The binder covers a largely helical face of heme oxygenase from Bradyrhizobium, where aromatic and aliphatic side chains lie among charged residues and beside the N-terminal loop.

Target sequence: MSAFDLTLSSGYRRFLQASAGALLPLEAALVDAGVAKMFSDWPERTRSAAIAADLDQLGGTAHATVSVRPLTASGIIGTMYVLEGSRLGAKFLLKAVAAAADPRIREATAYLSHGNGKRLWQSFLSKLACEESCDEGEAIEAARSAFAAFERAVDRS

Starting design, a three-helix minibinder of 89 residues: MRRRRRRELEEIQIEYAELLLKLRRLLRSIRDGDFDEDEVEEIIRAIVELVKEFLRLIRIEFADSGDDEKDFKNEIRDELSDEFKELRR

Modelled complex:
Amino acid sequence: MSAFDLTLSSGYRRFLQASAGALLPLEAALVDAGVAKMFSDWPERTRSAAIAADLDQLGGTAHATVSVRPLTASGIIGTMYVLEGSRLGAKFLLKAVAAAADPRIREATAYLSHGNGKRLWQSFLSKLACEESCDEGEAIEAARSAFAAFERAVDRS
Amino acid sequence: MRRRRRRELEEIQIEYAELLLKLRRLLRSIRDGDFDEDEVEEIIRAIVELVKEFLRLIRIEFADSGDDEKDFKNEIRDELSDEFKELRR
């Protein structure tokens, strides 16, 4: 089956497992590149613990499945763009997941609901507008690479 | 991987990355007082489309409910509107 069936706990677990496969190494690369110096609220943004907790509840285990290259400072911007943008997709998916018949699915939403009410995506946009030292080419390449990391993680799931 | 699927994925990657530049430029224009409502609507549409493409990339089909998509788009617009006010100080 090429698509995740989020109405089944096994499909939802596989979706989270594939997502964690890219999220964990991307966040590790962000930390290694010094993301906390650029985004002082980074501890509020990181989701690796949330997705790991959801997987533990569902009988899975969060682990990296892809390699991510070291990031430049501008690469942090591009990578964060992809990760913060993914919050929009998470909001959409949460609507369906919170309505799932299986309570194991409904109760494992720390990842998809992460940051709700905290305006994390919106405040990222303000930081994006104000960042004066961004090398646009490096940021674009990092965004493409982050997106490709999710593709590879899904392909390996 | 099929060649057509790989080409579609590469195009999505490029569009997603290029939206970063358009978004940054729009946000800076709003900060500087050059607000253009038509550009804002274009960016909102692009964001919605790229969220749908990202979900498709990770093997999630976007449910084609006109009401769900409209609600999602309006939510994005409302959140952006609040942030645009902060940016325009």

All structures and changes in binding described here come from computation, not experiment. Each variant is compared with the template, the best design up to that point, and its mutations are always in the binder.

The first variant changes isoleucine 76 to proline and glutamate 83 to leucine, both in helix 3. Ile76 grazes target Leu88 and Trp121, while Glu83 forms a salt bridge with target Arg119, lies against Gln122 and hydrogen-bonds to Ser126. Predicted affinity falls. Leu83 meets target Gln122, Leu125 and Ser126 but gives up the polar bonds, and Pro76 makes no lasting contact. The lost bonds or proline's tendency to distort a helix could be responsible.

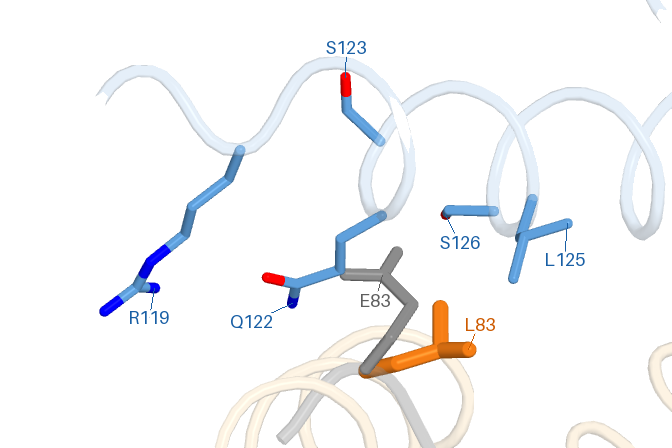
Glutamate 83 to leucine near target Arg119, Gln122, Leu125 and Ser126, with the old side chain gray, the new one orange and target residues blue. Each close-up shows one of several predicted models, with close polar atoms joined by dashes; the description keeps to bonds found in a majority of the models.

Tyrosine 16 to aspartate is paired with glutamate 75 to phenylalanine. Tyr16, in helix 1, rests on target Tyr81, Val82 and Phe147 and hydrogen-bonds to Tyr81 through its own backbone; Glu75 only brushes target Lys91. The score is essentially unchanged, and the template stays. Asp16 retains the backbone bond and the Phe147 contact, while Phe75 settles against target Lys91, Phe92 and Lys95. The tyrosine ring may be dispensable, or the two effects may cancel.

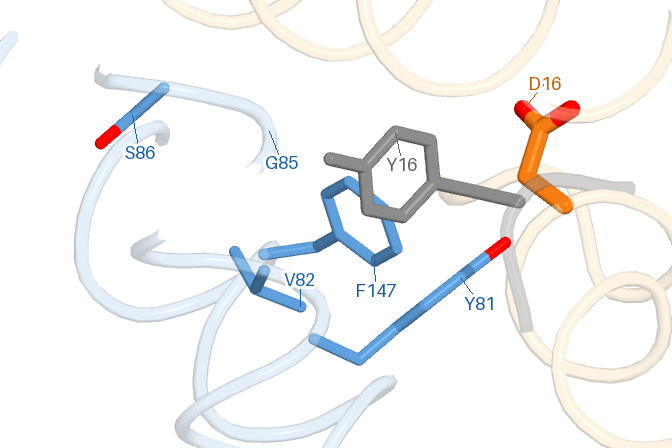
Tyrosine 16 to aspartate, with target Tyr81, Val82 and Phe147.

The next mutations are arginine 31 to phenylalanine and isoleucine 60 to lysine. Arg31 bonds to the backbone of target Ala129 and pairs with Glu132. Ile60, in the loop after helix 2, nestles among target Leu6, Phe15 and Leu93. The result is a large predicted loss, with no reliable placement of the binder. A charge in that nonpolar cluster is a plausible cause, although the polar bonds of Arg31 are also sacrificed.

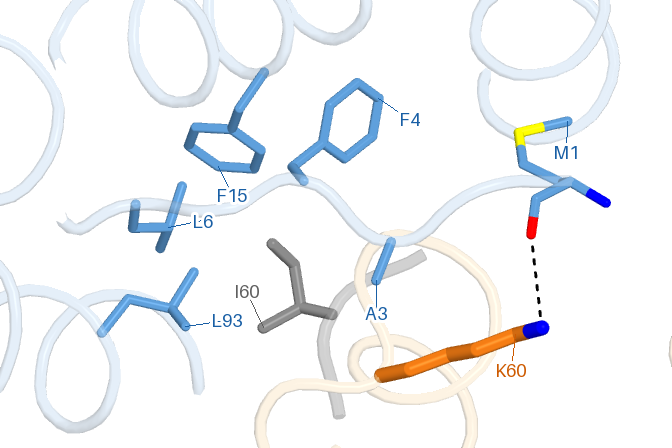
Isoleucine 60 to lysine, with target Phe4, Leu6, Phe15 and Leu93.

Leucine 21 to isoleucine and isoleucine 76 to valine alter a side chain lying on target Glu136 and Ile140 and one grazing Leu88 and Trp121, respectively. Predicted affinity holds level, and neither is adopted. Ile21 keeps the same partners and Val76 still skims target Trp121, so both sites seem to tolerate a similar aliphatic residue.

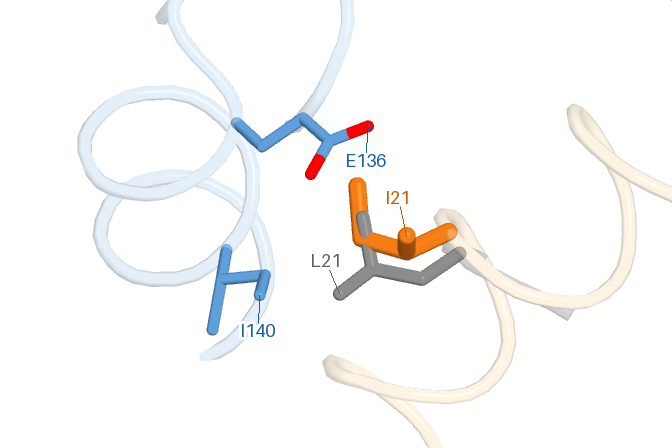
Leucine 21 to isoleucine beside target Glu136 and Ile140.

Within helix 1, leucine 19 to glutamate accompanies arginine 24 to glutamine. Leu19 has only marginal contact with target Tyr81, whereas Arg24 leans on target Leu128 and hydrogen-bonds to the backbones of Leu128 and Glu131. This variant is inferior by the score. Glu19 remains marginal, and Gln24 holds target Leu128 but misses Glu131. Arginine's reach and multiple donors may suit these backbone groups, though the new charge at position 19 could also matter.

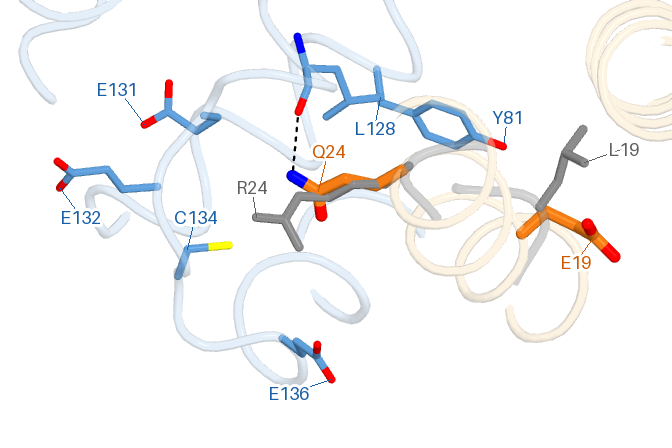
Arginine 24 to glutamine and leucine 19 to glutamate, with target Tyr81, Leu128, Glu131 and Glu132.

Glutamine 13 to tryptophan is combined with phenylalanine 72 to serine. Gln13 sits against target Phe147, and Phe72, in helix 3, covers target Leu88 and Phe92. Predicted affinity falls steeply, and the complex cannot be modelled with confidence. Tryptophan may crowd its site, or serine may remove a ring needed for the interface or the binder's own fold.

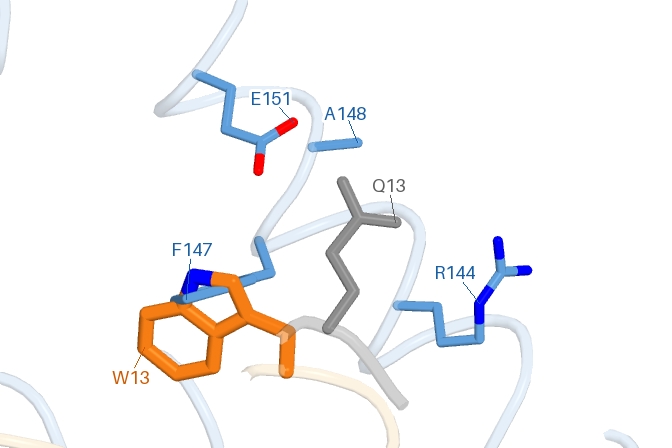
Glutamine 13 to tryptophan, superimposed on the template's pose, with target Arg144, Phe147, Ala148 and Glu151.

Another variant carries leucine 55 to valine and phenylalanine 72 to tyrosine. Leu55, in helix 2, contacts target Phe92 and Leu93, adjoining the Leu88 and Phe92 surface under the binder's Phe72. A predicted loss follows. Val55 no longer touches the target consistently, and Tyr72 keeps Phe92 but not Leu88. Thinner coverage of this hydrophobic patch is the likely reason, with either mutation contributing.

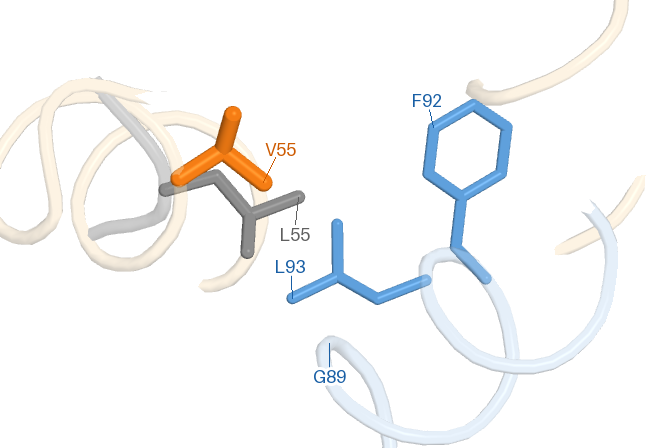
Leucine 55 to valine, with target Gly89, Phe92 and Leu93.

Leucine 9 to arginine and phenylalanine 62 to arginine replace residues that touch target Glu151 and Phe92, respectively. The prediction shows no appreciable change, so the template is retained. Arg9 adds a salt bridge to target Glu151, while Arg62 leaves Phe92 and just reaches Ala96. The new charge pair may offset the lost aromatic contact, or both positions may matter little.

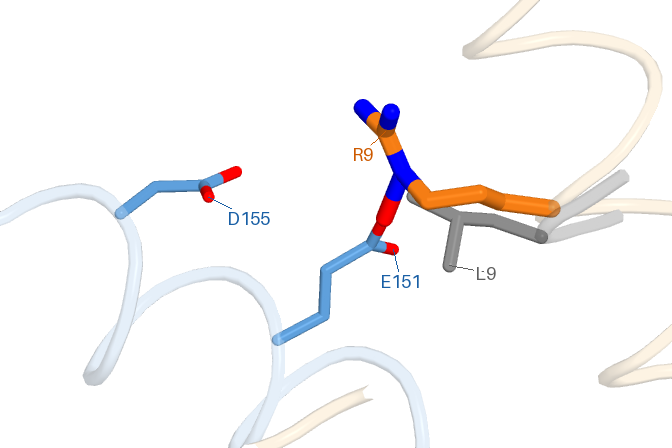
Leucine 9 to arginine near target Glu151 and Asp155.

Isoleucine 12 to leucine is tested with leucine 20 to valine. Ile12 abuts target Phe147. Leu20 fits among target Tyr81, Leu128 and Ala139, and its backbone hydrogen-bonds to Tyr81. By the score, the variant is far inferior. Leu12 has no persistent partner, and Val20 touches only target Tyr81, without the hydrogen bond. Both mutations preserve hydrophobicity, which suggests that length and branching matter at one or both sites.

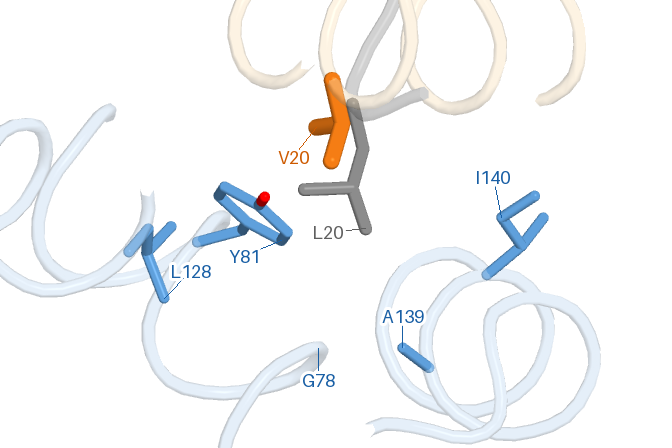
Leucine 20 to valine, with target Tyr81, Leu128, Ala139 and Ile140.

Leucine 20 to lysine and isoleucine 60 to arginine put positive charges where aliphatic side chains meet target Tyr81, Leu128 and Ala139 at one site and Leu6, Phe15 and Leu93 at the other. The predicted loss is large, and no dependable binding arrangement emerges. Shielding a charge from water without an opposite charge nearby is costly, which could apply at either position.

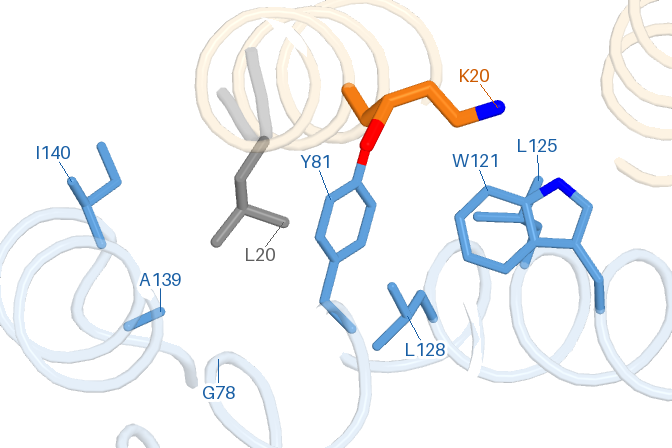
Leucine 20 to lysine, with target Tyr81, Trp121, Leu128 and Ala139.

Leucine 55 to asparagine comes with arginine 59 to lysine. Leu55 lies on target Phe92 and Leu93. Arg59, in the loop, touches target Ala3, Phe4 and Val154, makes a main-chain hydrogen bond with Phe4 and pairs with Asp155. Predicted affinity falls. Lys59 preserves the hydrogen bond and salt bridge, whereas Asn55 only skims target Gly89 and Leu93. Position 55 is therefore the likelier cause, as asparagine, like valine, is shorter in its nonpolar reach than leucine.

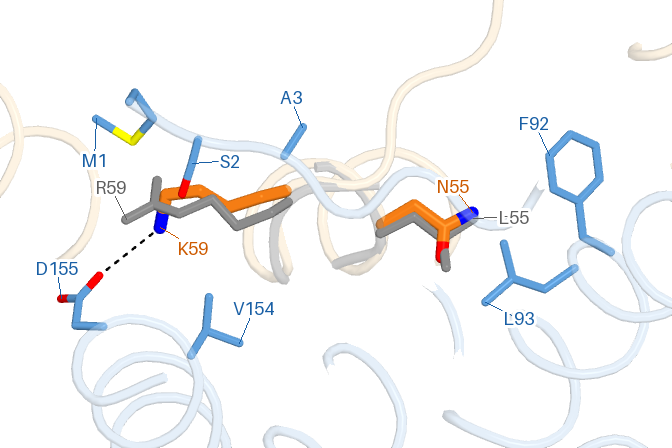
Arginine 59 to lysine and leucine 55 to asparagine, with target Ala3, Phe92, Leu93, Val154 and Asp155.

In helix 2, isoleucine 47 to lysine joins leucine 55 to aspartate, replacing side chains that rest on target Trp121 and on Phe92 and Leu93, respectively. This pair gives a severe predicted loss and leaves the binder's position uncertain. Both charges would face hydrophobic surface. The result fits a need for leucine-like bulk at position 55, but Lys47 may share the blame.

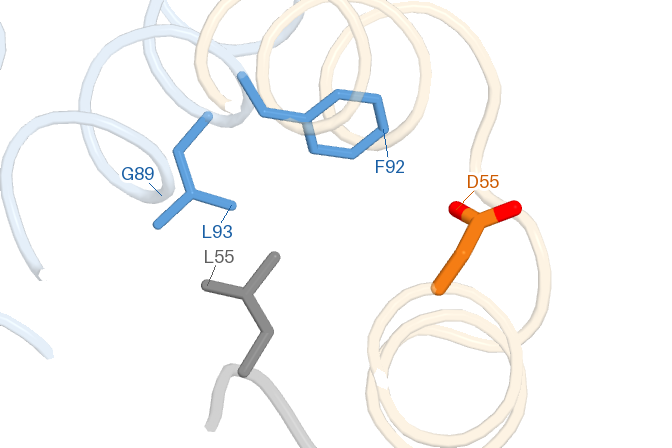
Leucine 55 to aspartate, superimposed on the template's pose, with target Gly89, Phe92 and Leu93.

Glutamate 79 to alanine and glutamate 86 to lysine both lie in helix 3. Glu79 pairs with target Lys91 and touches Gln122; Glu86 is at the fringe of target Arg119. The variant is comparable by the score and is not kept. Ala79 contacts target Trp121 and Gln122, and Lys86 brings a like charge near Arg119, which now pairs with the binder's Asp82. The charge pairs along this edge appear replaceable.

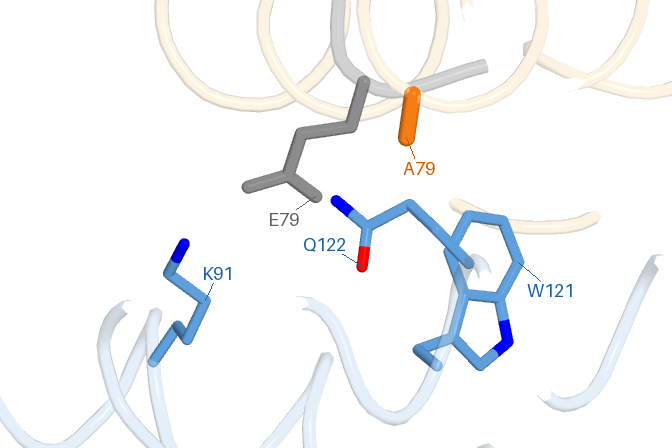
Glutamate 79 to alanine, with target Lys91, Trp121 and Gln122.

Leucine 20 to isoleucine is made together with arginine 24 to tyrosine. Leu20 occupies the site formed by target Tyr81, Leu128 and Ala139, and Arg24, one helical turn away, bonds to the backbones of target Leu128 and Glu131. Predicted affinity drops sharply, with no trustworthy model of the complex. Isoleucine branches close to the backbone, as valine does, and may fit poorly; tyrosine is also unlikely to reproduce arginine's bonds.

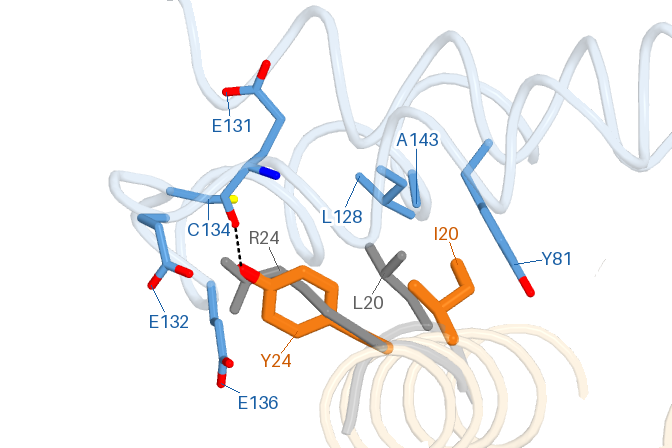
Arginine 24 to tyrosine and leucine 20 to isoleucine, with target Tyr81, Leu128, Glu131 and Glu132.

Glutamine 13 to lysine and glutamate 18 to lysine are introduced in helix 1. Gln13 touches target Phe147, while Glu18 has no regular partner on the target. There is a predicted gain, and this variant becomes the template. Lys13 lies along target Phe147 and Ala148 and forms a salt bridge with Glu151, despite the like charge of nearby Arg144. Lys18 rests on target Ile140. Lysine's flexible hydrocarbon stem and charged tip plausibly suit this mixed surface, although the two contributions cannot be separated.

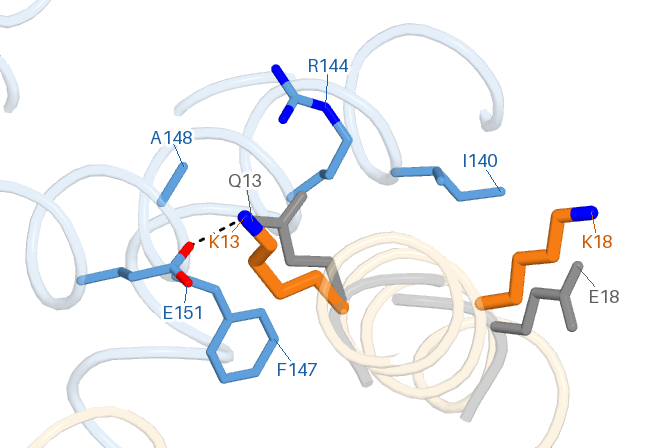
Glutamine 13 to lysine and glutamate 18 to lysine, with target Ile140, Arg144, Phe147, Ala148 and Glu151.

The following variant adds isoleucine 47 to asparagine and phenylalanine 54 to tyrosine. In the current template, Ile47 only grazes target Leu88 and Trp121, and Phe54 lies against target Phe147 and Phe150. Relative to that template, it is inferior by the score. Asn47 hydrogen-bonds to target Tyr81, but Tyr54 loses Phe150, and the binder's Ile58 and Arg59 part from target Val154. The added hydroxyl may displace the end of helix 2, though Asn47 could also disturb its packing.

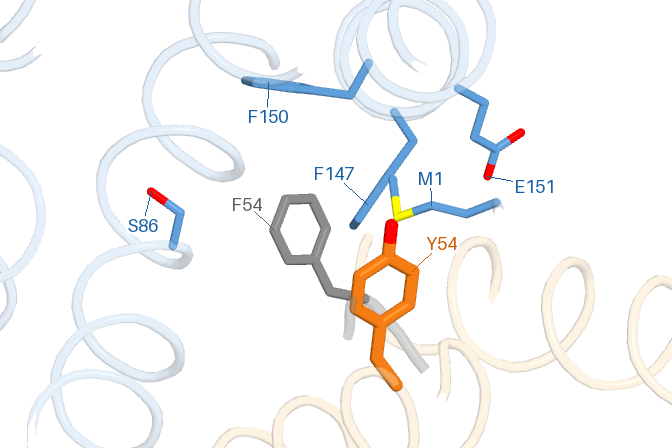
Phenylalanine 54 to tyrosine, with target Ser86, Phe147, Phe150 and Glu151.

Tyrosine 16 to aspartate returns, now with aspartate 82 to arginine. Here Tyr16 touches target Phe147 and bonds to Tyr81 through its backbone, while Asp82 makes only slight contact with target Arg119. Predicted affinity rises, and both mutations are carried forward. Asp16 keeps the same interactions, and Arg82 has no stable contact with the target. Elsewhere, the binder's Glu86 pairs with target Arg119, Glu83 hydrogen-bonds to Gln122 and Ile58 meets Phe150. The mutated residues' own contacts do not explain the gain, which may be indirect; Asp16 brought none with its earlier partner.

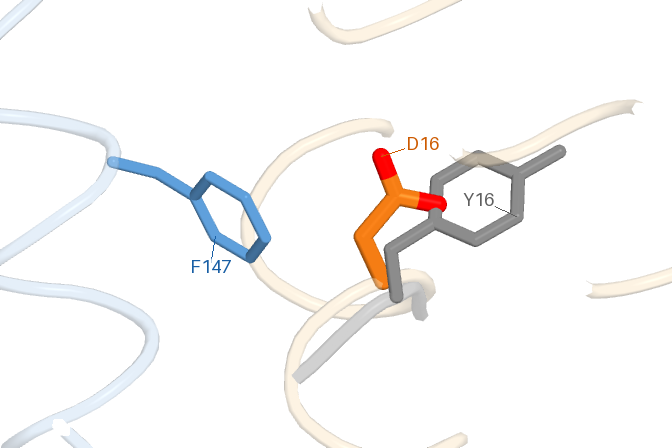
Tyrosine 16 to aspartate beside target Phe147.

This last template is the best design overall, combining Lys13, Asp16, Lys18 and Arg82. It is far superior to the starting design by the score, and its interface is predicted with confidence.

Final design: MRRRRRRELEEIKIEDAKLLLKLRRLLRSIRDGDFDEDEVEEIIRAIVELVKEFLRLIRIEFADSGDDEKDFKNEIRDELSREFKELRR

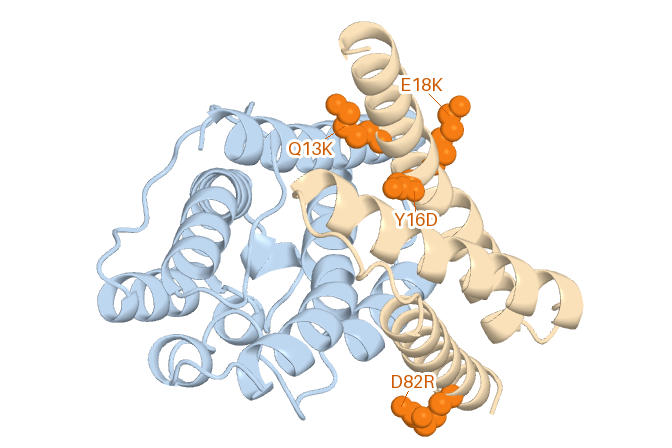
The final complex, with the target pale blue, the binder pale orange and the side chains that differ from the start shown as orange spheres.

Because mutations were always paired, the preferences of individual positions remain inferences. The predictions favor a closely fitted hydrophobic core: binder Leu20 among target Tyr81, Leu128 and Ala139, Phe54 against target Phe147 and Phe150, Leu55 and Phe72 over the patch around target Phe92, and Ile60 among target Leu6, Phe15 and Leu93. Around this core they favor long basic side chains on the binder, with Arg24 reaching the target backbone near Glu131, Lys13 pairing with target Glu151, Lys18 lying on target Ile140 and Arg59 pairing with target Asp155. Binder positions 16, 21, 79 and 86 appear more permissive. The predictions argue against charges at binder positions 20, 55 and 60, shorter or differently branched replacements for the core leucines, hydroxyl groups on the core phenylalanines, and proline within helix 3.